# Designing a nanobody against Salmonella yigZ

The nanobody covered a patch of the IMPACT family member yigZ, from Salmonella enterica, where a helical surface lies beside a strand edge. The patch offers aromatic and aliphatic side chains, a few charges and exposed backbone. All structures and outcomes here were computed, not measured.

Target sequence: MNQALRQLATQRKTPLTEYTLQCEYGQLAGIEALLGQFAGKIVSSDYQASVRLRVALPFAHVNVFSTKLADFSRGSLQLLAIEE

Starting nanobody: EVQLQESGGGLVQAGGSLRLSCAASGSTSGIELSGWYRQAPGKQREVVAVIPKRGSPYYVDSVKGRFTISRDNAKNTVYLQMNSLKPEDTAVYYCNVYVRSDGLRFEWGKGTLVTVSS

Predicted starting complex, target first:
Amino acid sequence: MNQALRQLATQRKTPLTEYTLQCEYGQLAGIEALLGQFAGKIVSSDYQASVRLRVALPFAHVNVFSTKLADFSRGSLQLLAIEE
Amino acid sequence: EVQLQESGGGLVQAGGSLRLSCAASGSTSGIELSGWYRQAPGKQREVVAVIPKRGSPYYVDSVKGRFTISRDNAKNTVYLQMNSLKPEDTAVYYCNVYVRSDGLRFEWGKGTLVTVSS
């Protein structure tokens, strides 16, 4: 019993929910920095004429992050749910 | 981890040229983008040029036709050739890489000052 509780206590991490985001190359550094403020990260990137990102962040932060992302981009950037 | 070493900044007259270099060392195989950003006094850091591991370079409009980013994979070095320099190009230029570790993260150089006098 105590072993399972210790493992839970030492592996406590916030679950992350993934989204996609299309952006310009010049916006990458700003998006990465903004995600860091919300305990998020960029999981992968696809580099074409623009950049398609897979991002991950705690669900609790998604609405505030989305508002900040819109402010950062003057409304041009939007998180999209990943369809499976 | 990746370490970046910049060189080539300095003072130059308008119309002149400079070539910036950024040598990367350490765990360079995970680099997906390399690039140059700049920050002028009182302004936010802005992208100048970015070159993907595979694909075409990207340039901010204000430097298109004047600046060229290139890469020497054998030396793990990225270059920024700056021609037809203008006073408004005066800034601290930062090399960066976008690299795989726990997620994709930017790693930054310390910056090199470019001053363009009229």
């Amino acid at each position: 019993m105590n072993q399972a509780l210790r493992q839970l206590a030492t592996q406590r991490k916030t679950p992350l929910t993934e989204y996609t985001l299309q952006c310009e190359y010049g916006q990458l550094a700003g998006i990465e920095a903004l995600l860091g403020q919300f305990a998020g990260k960029i999981v992968s990137s696809d580099y074409q004429a623009s950049v398609r990102l897979r991002v991950a962040l705690p669900f609790a932060h998604v609405n505030v992050f989305s508002t900040k992302l819109a402010d950062f981009s003057r409304g041009s950037l939007q998180l999209l749910a990943i369809e499976e | 981890e990746v370490q970046l070493q910049e060189s080539g900044g300095g003072l130059v007259q308008a119309g002149g040229s400079l070539r910036l270099s950024c040598a990367a060392s350490g765990s360079t195989s995970g680099i997906e983008l390399s690039g140059w950003y700049r920050q002028a006094p009182g302004k936010q850091r802005e992208v100048v040029a970015v070159i993907p591991k595979r694909g075409s370079p990207y340039y901010v409009d204000s430097v298109k036709g004047r600046f060229t980013i290139s890469r020497d994979n054998a030396k793990n070095t990225v270059y920024l050739q700056m021609n037809s320099l203008k006073p408004e190009d005066t800034a601290v230029y930062y090399c960066n890489v976008y690299v795989r570790s726990d997620g994709l993260r930017f790693e930054w150089g310390k910056g090199t000052l470019v001053t363009v006098s009229s």

Numbering runs sequentially along each chain, without an antibody scheme. The target's helical side comprised Y25, G26, L28, A29 and E32, and its strand side K41 through S45 and Y47. Swaps were always in the nanobody, and each trial was compared with the parent sequence, the best design up to then.

## 1. G30S and Y98F

G30 in CDR1 had no steady contact, while Y98 in CDR3 lay against target I42 and Y47 and hydrogen-bonded to S45. The variant ranked far better and became the parent sequence. F98 kept both nonpolar contacts without the hydrogen bond, and S30 stayed free. This partly greasy spot may suit a ring without a hydroxyl, though neither swap was tested alone.

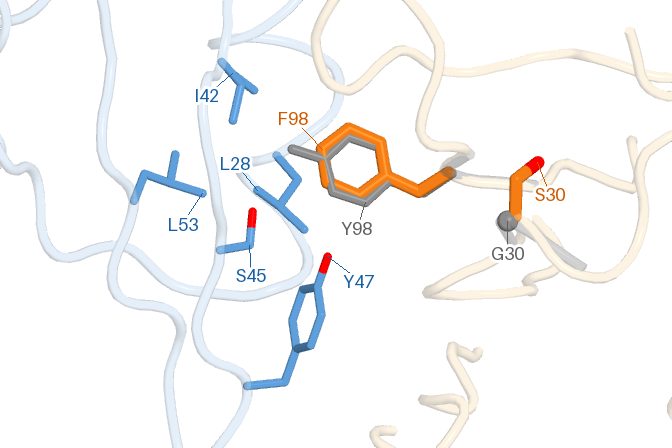
Y98F and G30S with target I42, S45 and Y47, showing old side chains in gray, new ones in orange and target residues in blue. Only one of the repeated predictions is pictured each time, with dashes for its possible hydrogen bonds; the text goes by what most predictions agree on, which may be fewer bonds.

## 2. L33W and Y58E

L33 in CDR1 touched target Y25 and Y47, and Y58 in CDR2 rested on Y25. Predicted affinity was far lower, and the model could not place the nanobody reliably. Tryptophan may have crowded the tyrosines, while glutamate removed an aromatic partner for Y25.

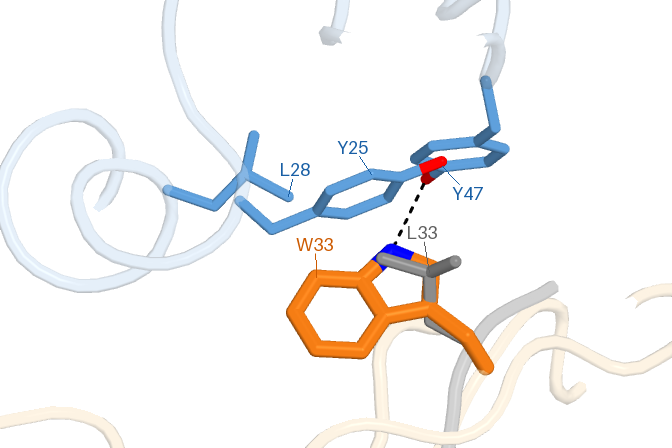
L33W with target Y25, L28 and Y47.

## 3. E32R and L104H

The nanobody's E32 (CDR1) lay against target Y47 and hydrogen-bonded to it. L104 (CDR3) touched target I42 and S44 and made a backbone-to-backbone hydrogen bond with I42. The pair ranked much worse. R32 only grazed S45 and Y47. H104 added hydrogen bonds to the I42 and V43 backbone but left S44, and those bonds apparently could not offset the losses.

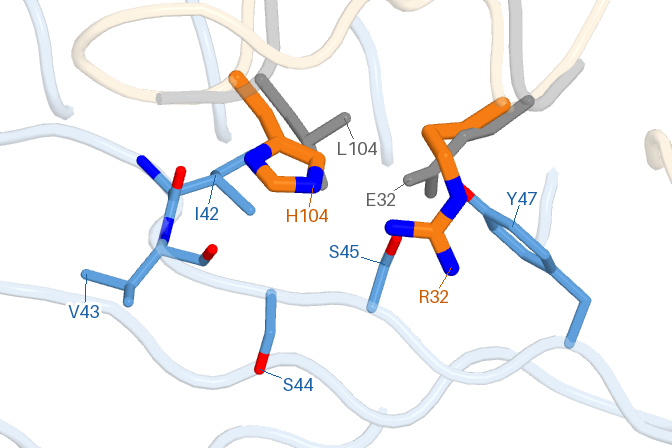
L104H and E32R with target I42, V43, S44 and Y47.

## 4. R100F, D102N and L104S

These CDR3 positions held the target strand: R100 bonded to the V43 backbone, D102 formed a salt bridge with K41, and L104 covered I42 and S44. By the model, binding became far less likely, with no dependable pose. Losing a hydrogen-bond donor, a charge and a nonpolar side chain together probably loosened the loop's hold.

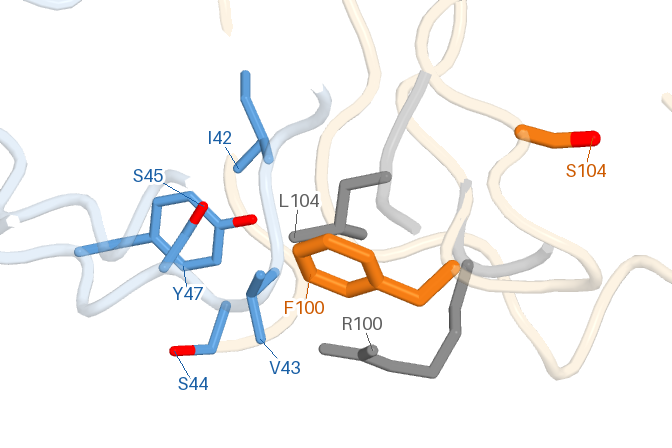
L104S and R100F, overlaid on the earlier design's pose, with target I42, V43 and S44.

## 5. L33D, G103D and F106Y

L33 met the two target tyrosines. In CDR3, G103 brushed target I42, and F106 covered L28, A29 and E32. The design ranked far worse, and its placement was uncertain. All three swaps brought polar groups toward largely nonpolar surface, where shedding water may have been costly.

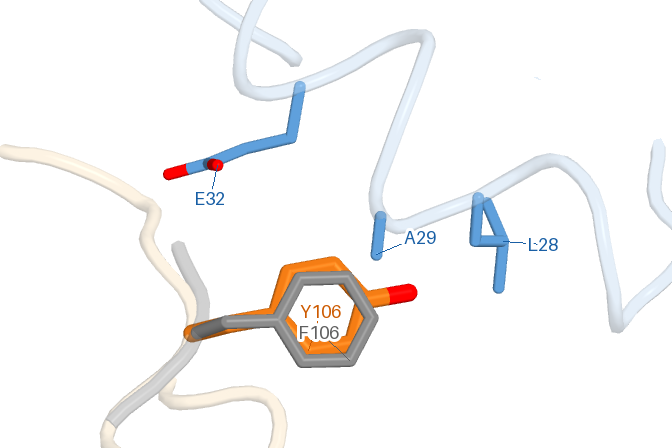
F106Y, overlaid on the earlier design's pose, with target L28, A29 and E32.

## 6. R54G and F106L

R54 in CDR2 had no lasting contact, whereas F106 spanned target L28, A29 and E32. Predicted affinity fell sharply. G54 stayed free, and L106 no longer reached L28. Target Y47 gained nanobody P52 but lost F98, which now met target E32, and also lost its hydrogen bond from nanobody E32. The smaller leucine may have let the interface rearrange.

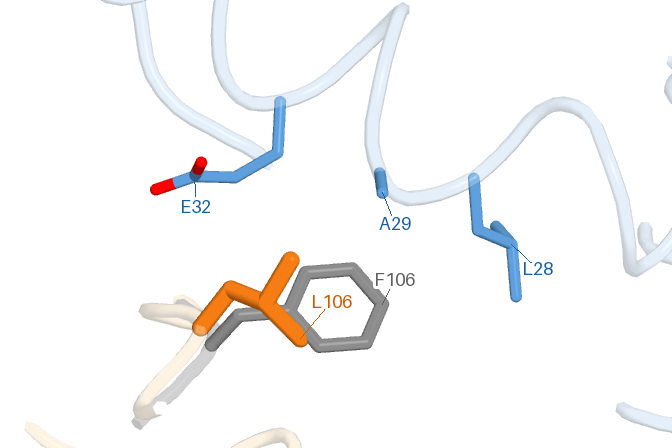
F106L with target L28, A29 and E32.

## 7. D102E and L104F

D102 paired with target K41, and L104 sat on I42 and S44. This variant ranked worse. E102 scarcely reached K41, while F104 kept leucine's contacts and added V43. Hydrogen bonds from nanobody E32 and R100 disappeared, suggesting that the larger side chains disturbed the polar contacts.

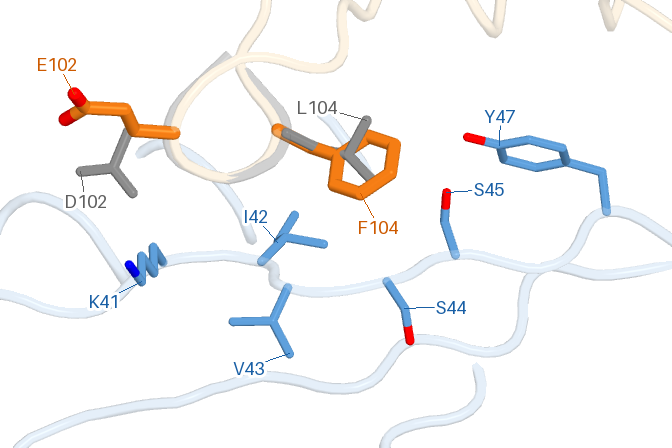
L104F and D102E with target K41, I42, V43 and S44.

## 8. E32I, R105H and F106V

Nanobody E32 bonded to target Y47, R105 in CDR3 skimmed target E32, and F106 lay on the helix. The model rated binding much less likely and settled on no clear pose. Isoleucine cannot make glutamate's hydrogen bond, and valine probably covered too little of the helix.

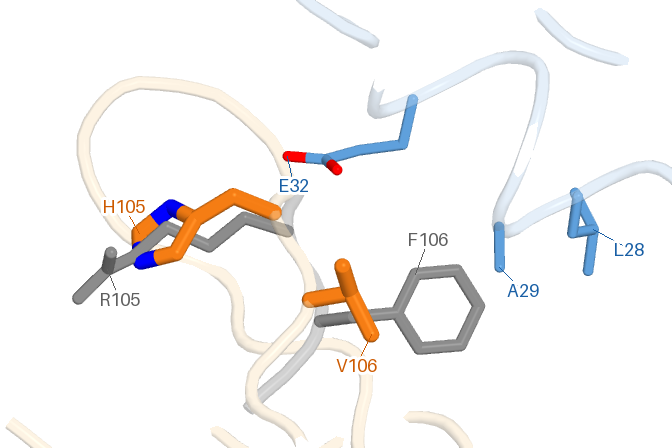
F106V and R105H with target L28, A29 and E32.

## 9. V50M and L104Y

V50 in CDR2 only grazed target Y25, and L104 lay along I42 and S44. Predicted affinity was lower. M50 met Y25 more fully, Y104 added V43, and P52 reached target Y47. However, Y47 lost F98 and the hydrogen bond from nanobody E32, which may have mattered more than the gains.

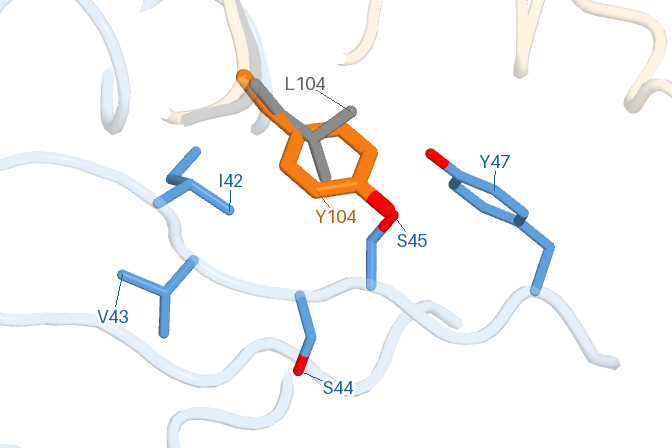
L104Y with target I42, V43 and S44.

## 10. Y58F, V99A and R105F

Y58 rested on target Y25, V99 in CDR3 had no steady contact, and R105 brushed target E32. The combination ranked better and became the parent sequence. F58 stayed on Y25, A99 remained free, and F105 lightly touched target E32 and K41. F98 now also reached L28. These small changes do not clearly explain the gain or single out a swap.

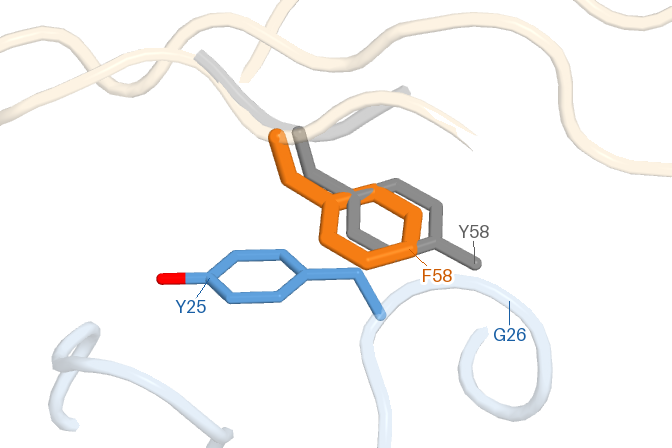
Y58F with target Y25 and G26.

## 11. F98I and D102N

F98 touched target L28, I42 and Y47, and D102 paired with K41. Predicted affinity was much lower. I98 only skimmed L28 and Y47, and N102 replaced the salt bridge with a hydrogen bond. Nanobody E32 also left Y47, and L33 left Y25. Isoleucine probably could not fill the ring's space.

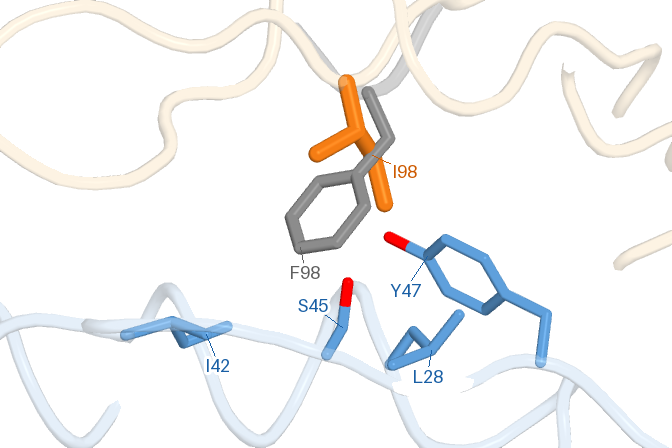
F98I with target L28, I42 and Y47.

## 12. R100V and L104W

R100 bonded to the target's V43 backbone, while L104 covered I42 and S44. The result ranked far worse, without a trustworthy pose. Valine's side chain cannot donate a hydrogen bond, and tryptophan may have fitted the strand poorly.

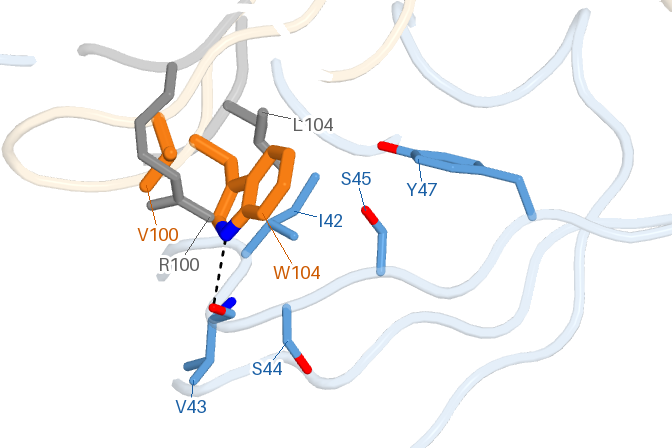
L104W and R100V with target I42, V43 and S44.

## 13. F58Y, F98Y and F106L

F58 touched target Y25, F98 bridged L28, I42 and Y47, and F106 covered L28, A29 and E32. Binding was far less likely, by the model. Y58 kept Y25, but L106 lost L28. Y98 left I42 and Y47 and bonded to the A29 backbone. Nanobody E32 and L104 also lost contact surface. The hydroxyl may have drawn the ring toward the helix once position 106 shrank.

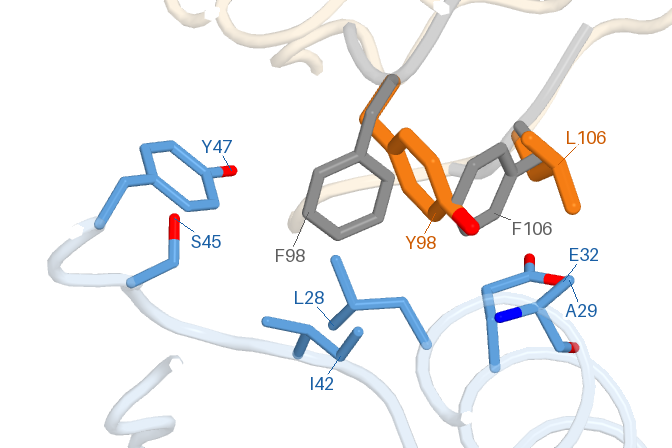
F98Y and F106L with target L28, A29, I42 and Y47.

## 14. L33F, F98K and G103P

L33 contacted target Y25 and Y47, F98 met L28, I42 and Y47, and G103 brushed K41 and I42. The ranking was much worse, and the pose shifted. F33 added L28 and P103 rested on I42, but K98 kept only Y47. The polar bonds from nanobody E32, R100 and D102 were lost. A charge amid nonpolar residues or a stiffened loop could be responsible.

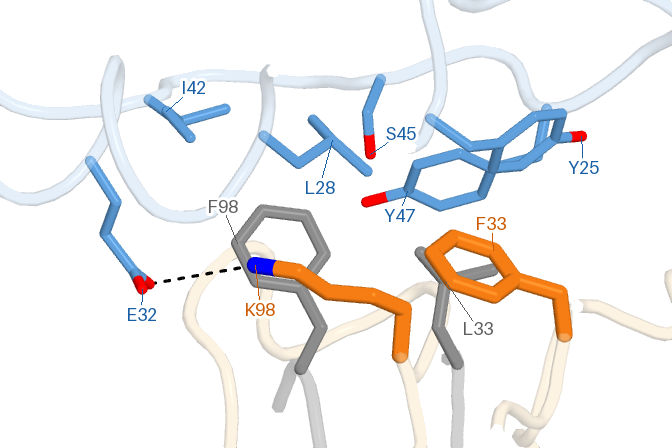
L33F and F98K with target Y25, L28, I42 and Y47.

## 15. L33F, F98Y and L104I

L33 touched target Y25 and Y47, F98 spanned helix and strand, and L104 held I42 and S44. Predicted affinity dropped steeply, and no reliable pose emerged. Added bulk, a hydroxyl and altered branching may together have spoiled a close fit.

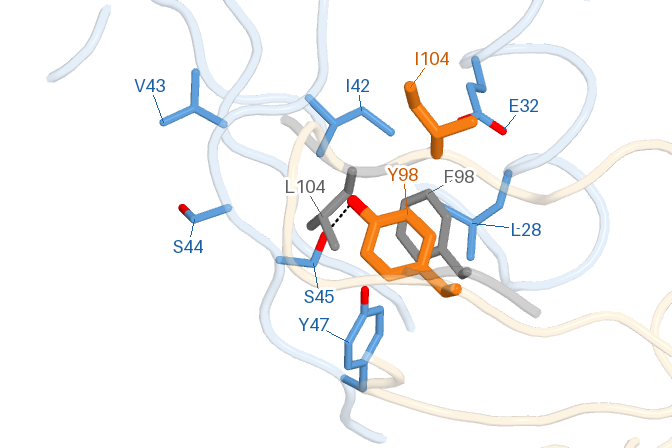
L104I and F98Y with target L28, I42, S44 and Y47.

## 16. L33A, V50I and L104E

L33 met both target tyrosines, V50 grazed Y25, and L104 covered I42 and S44. The variant ranked far worse and could not be placed with confidence. Alanine probably left a gap, while glutamate brought a charge beside nonpolar I42.

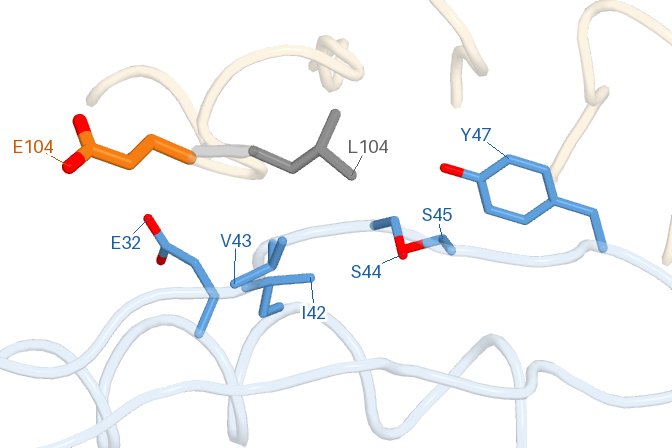
L104E, overlaid on the earlier design's pose, with target I42, V43 and S44.

## What the target wants

The best design came from trial 10 and carried G30S, Y58F, Y98F, V99A and R105F. It ranked far better than the start, with a confidently predicted interface.

Final nanobody: EVQLQESGGGLVQAGGSLRLSCAASGSTSSIELSGWYRQAPGKQREVVAVIPKRGSPFYVDSVKGRFTISRDNAKNTVYLQMNSLKPEDTAVYYCNVFARSDGLFFEWGKGTLVTVSS

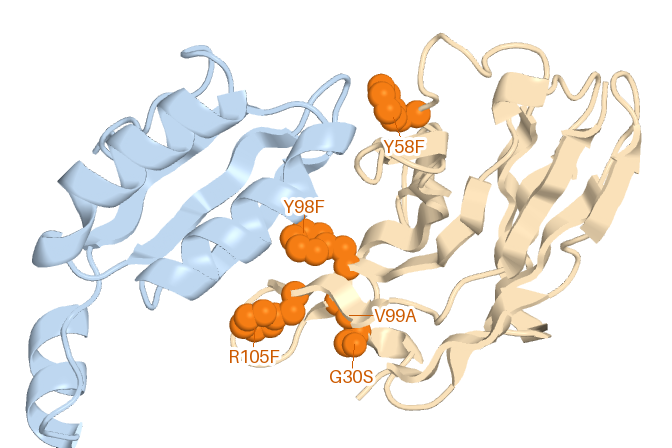
The final complex, with the target in pale blue, the nanobody in pale orange and side chains that differ from the start as orange spheres.

Swaps always came in groups, so individual preferences are inferences. The predictions favored nonpolar rings at the centre: F98 against target L28, I42 and Y47, and F106 over L28, A29 and E32. Target Y25 suited a leucine at nanobody position 33 and an aromatic residue at 58. Framework Y37, V47 and W108, never varied, covered target G26 and A29.

Along the strand, the predictions favored acidic E32 bonding to target Y47, R100 donating to the V43 backbone, short acidic D102 pairing with K41, and L104 lying on I42 and S44. They argued against polar or charged residues at 33, 98 and 106, smaller side chains at 98 and 106, and replacing either leucine. Extra contacts were worth little when the bonds along the strand were lost.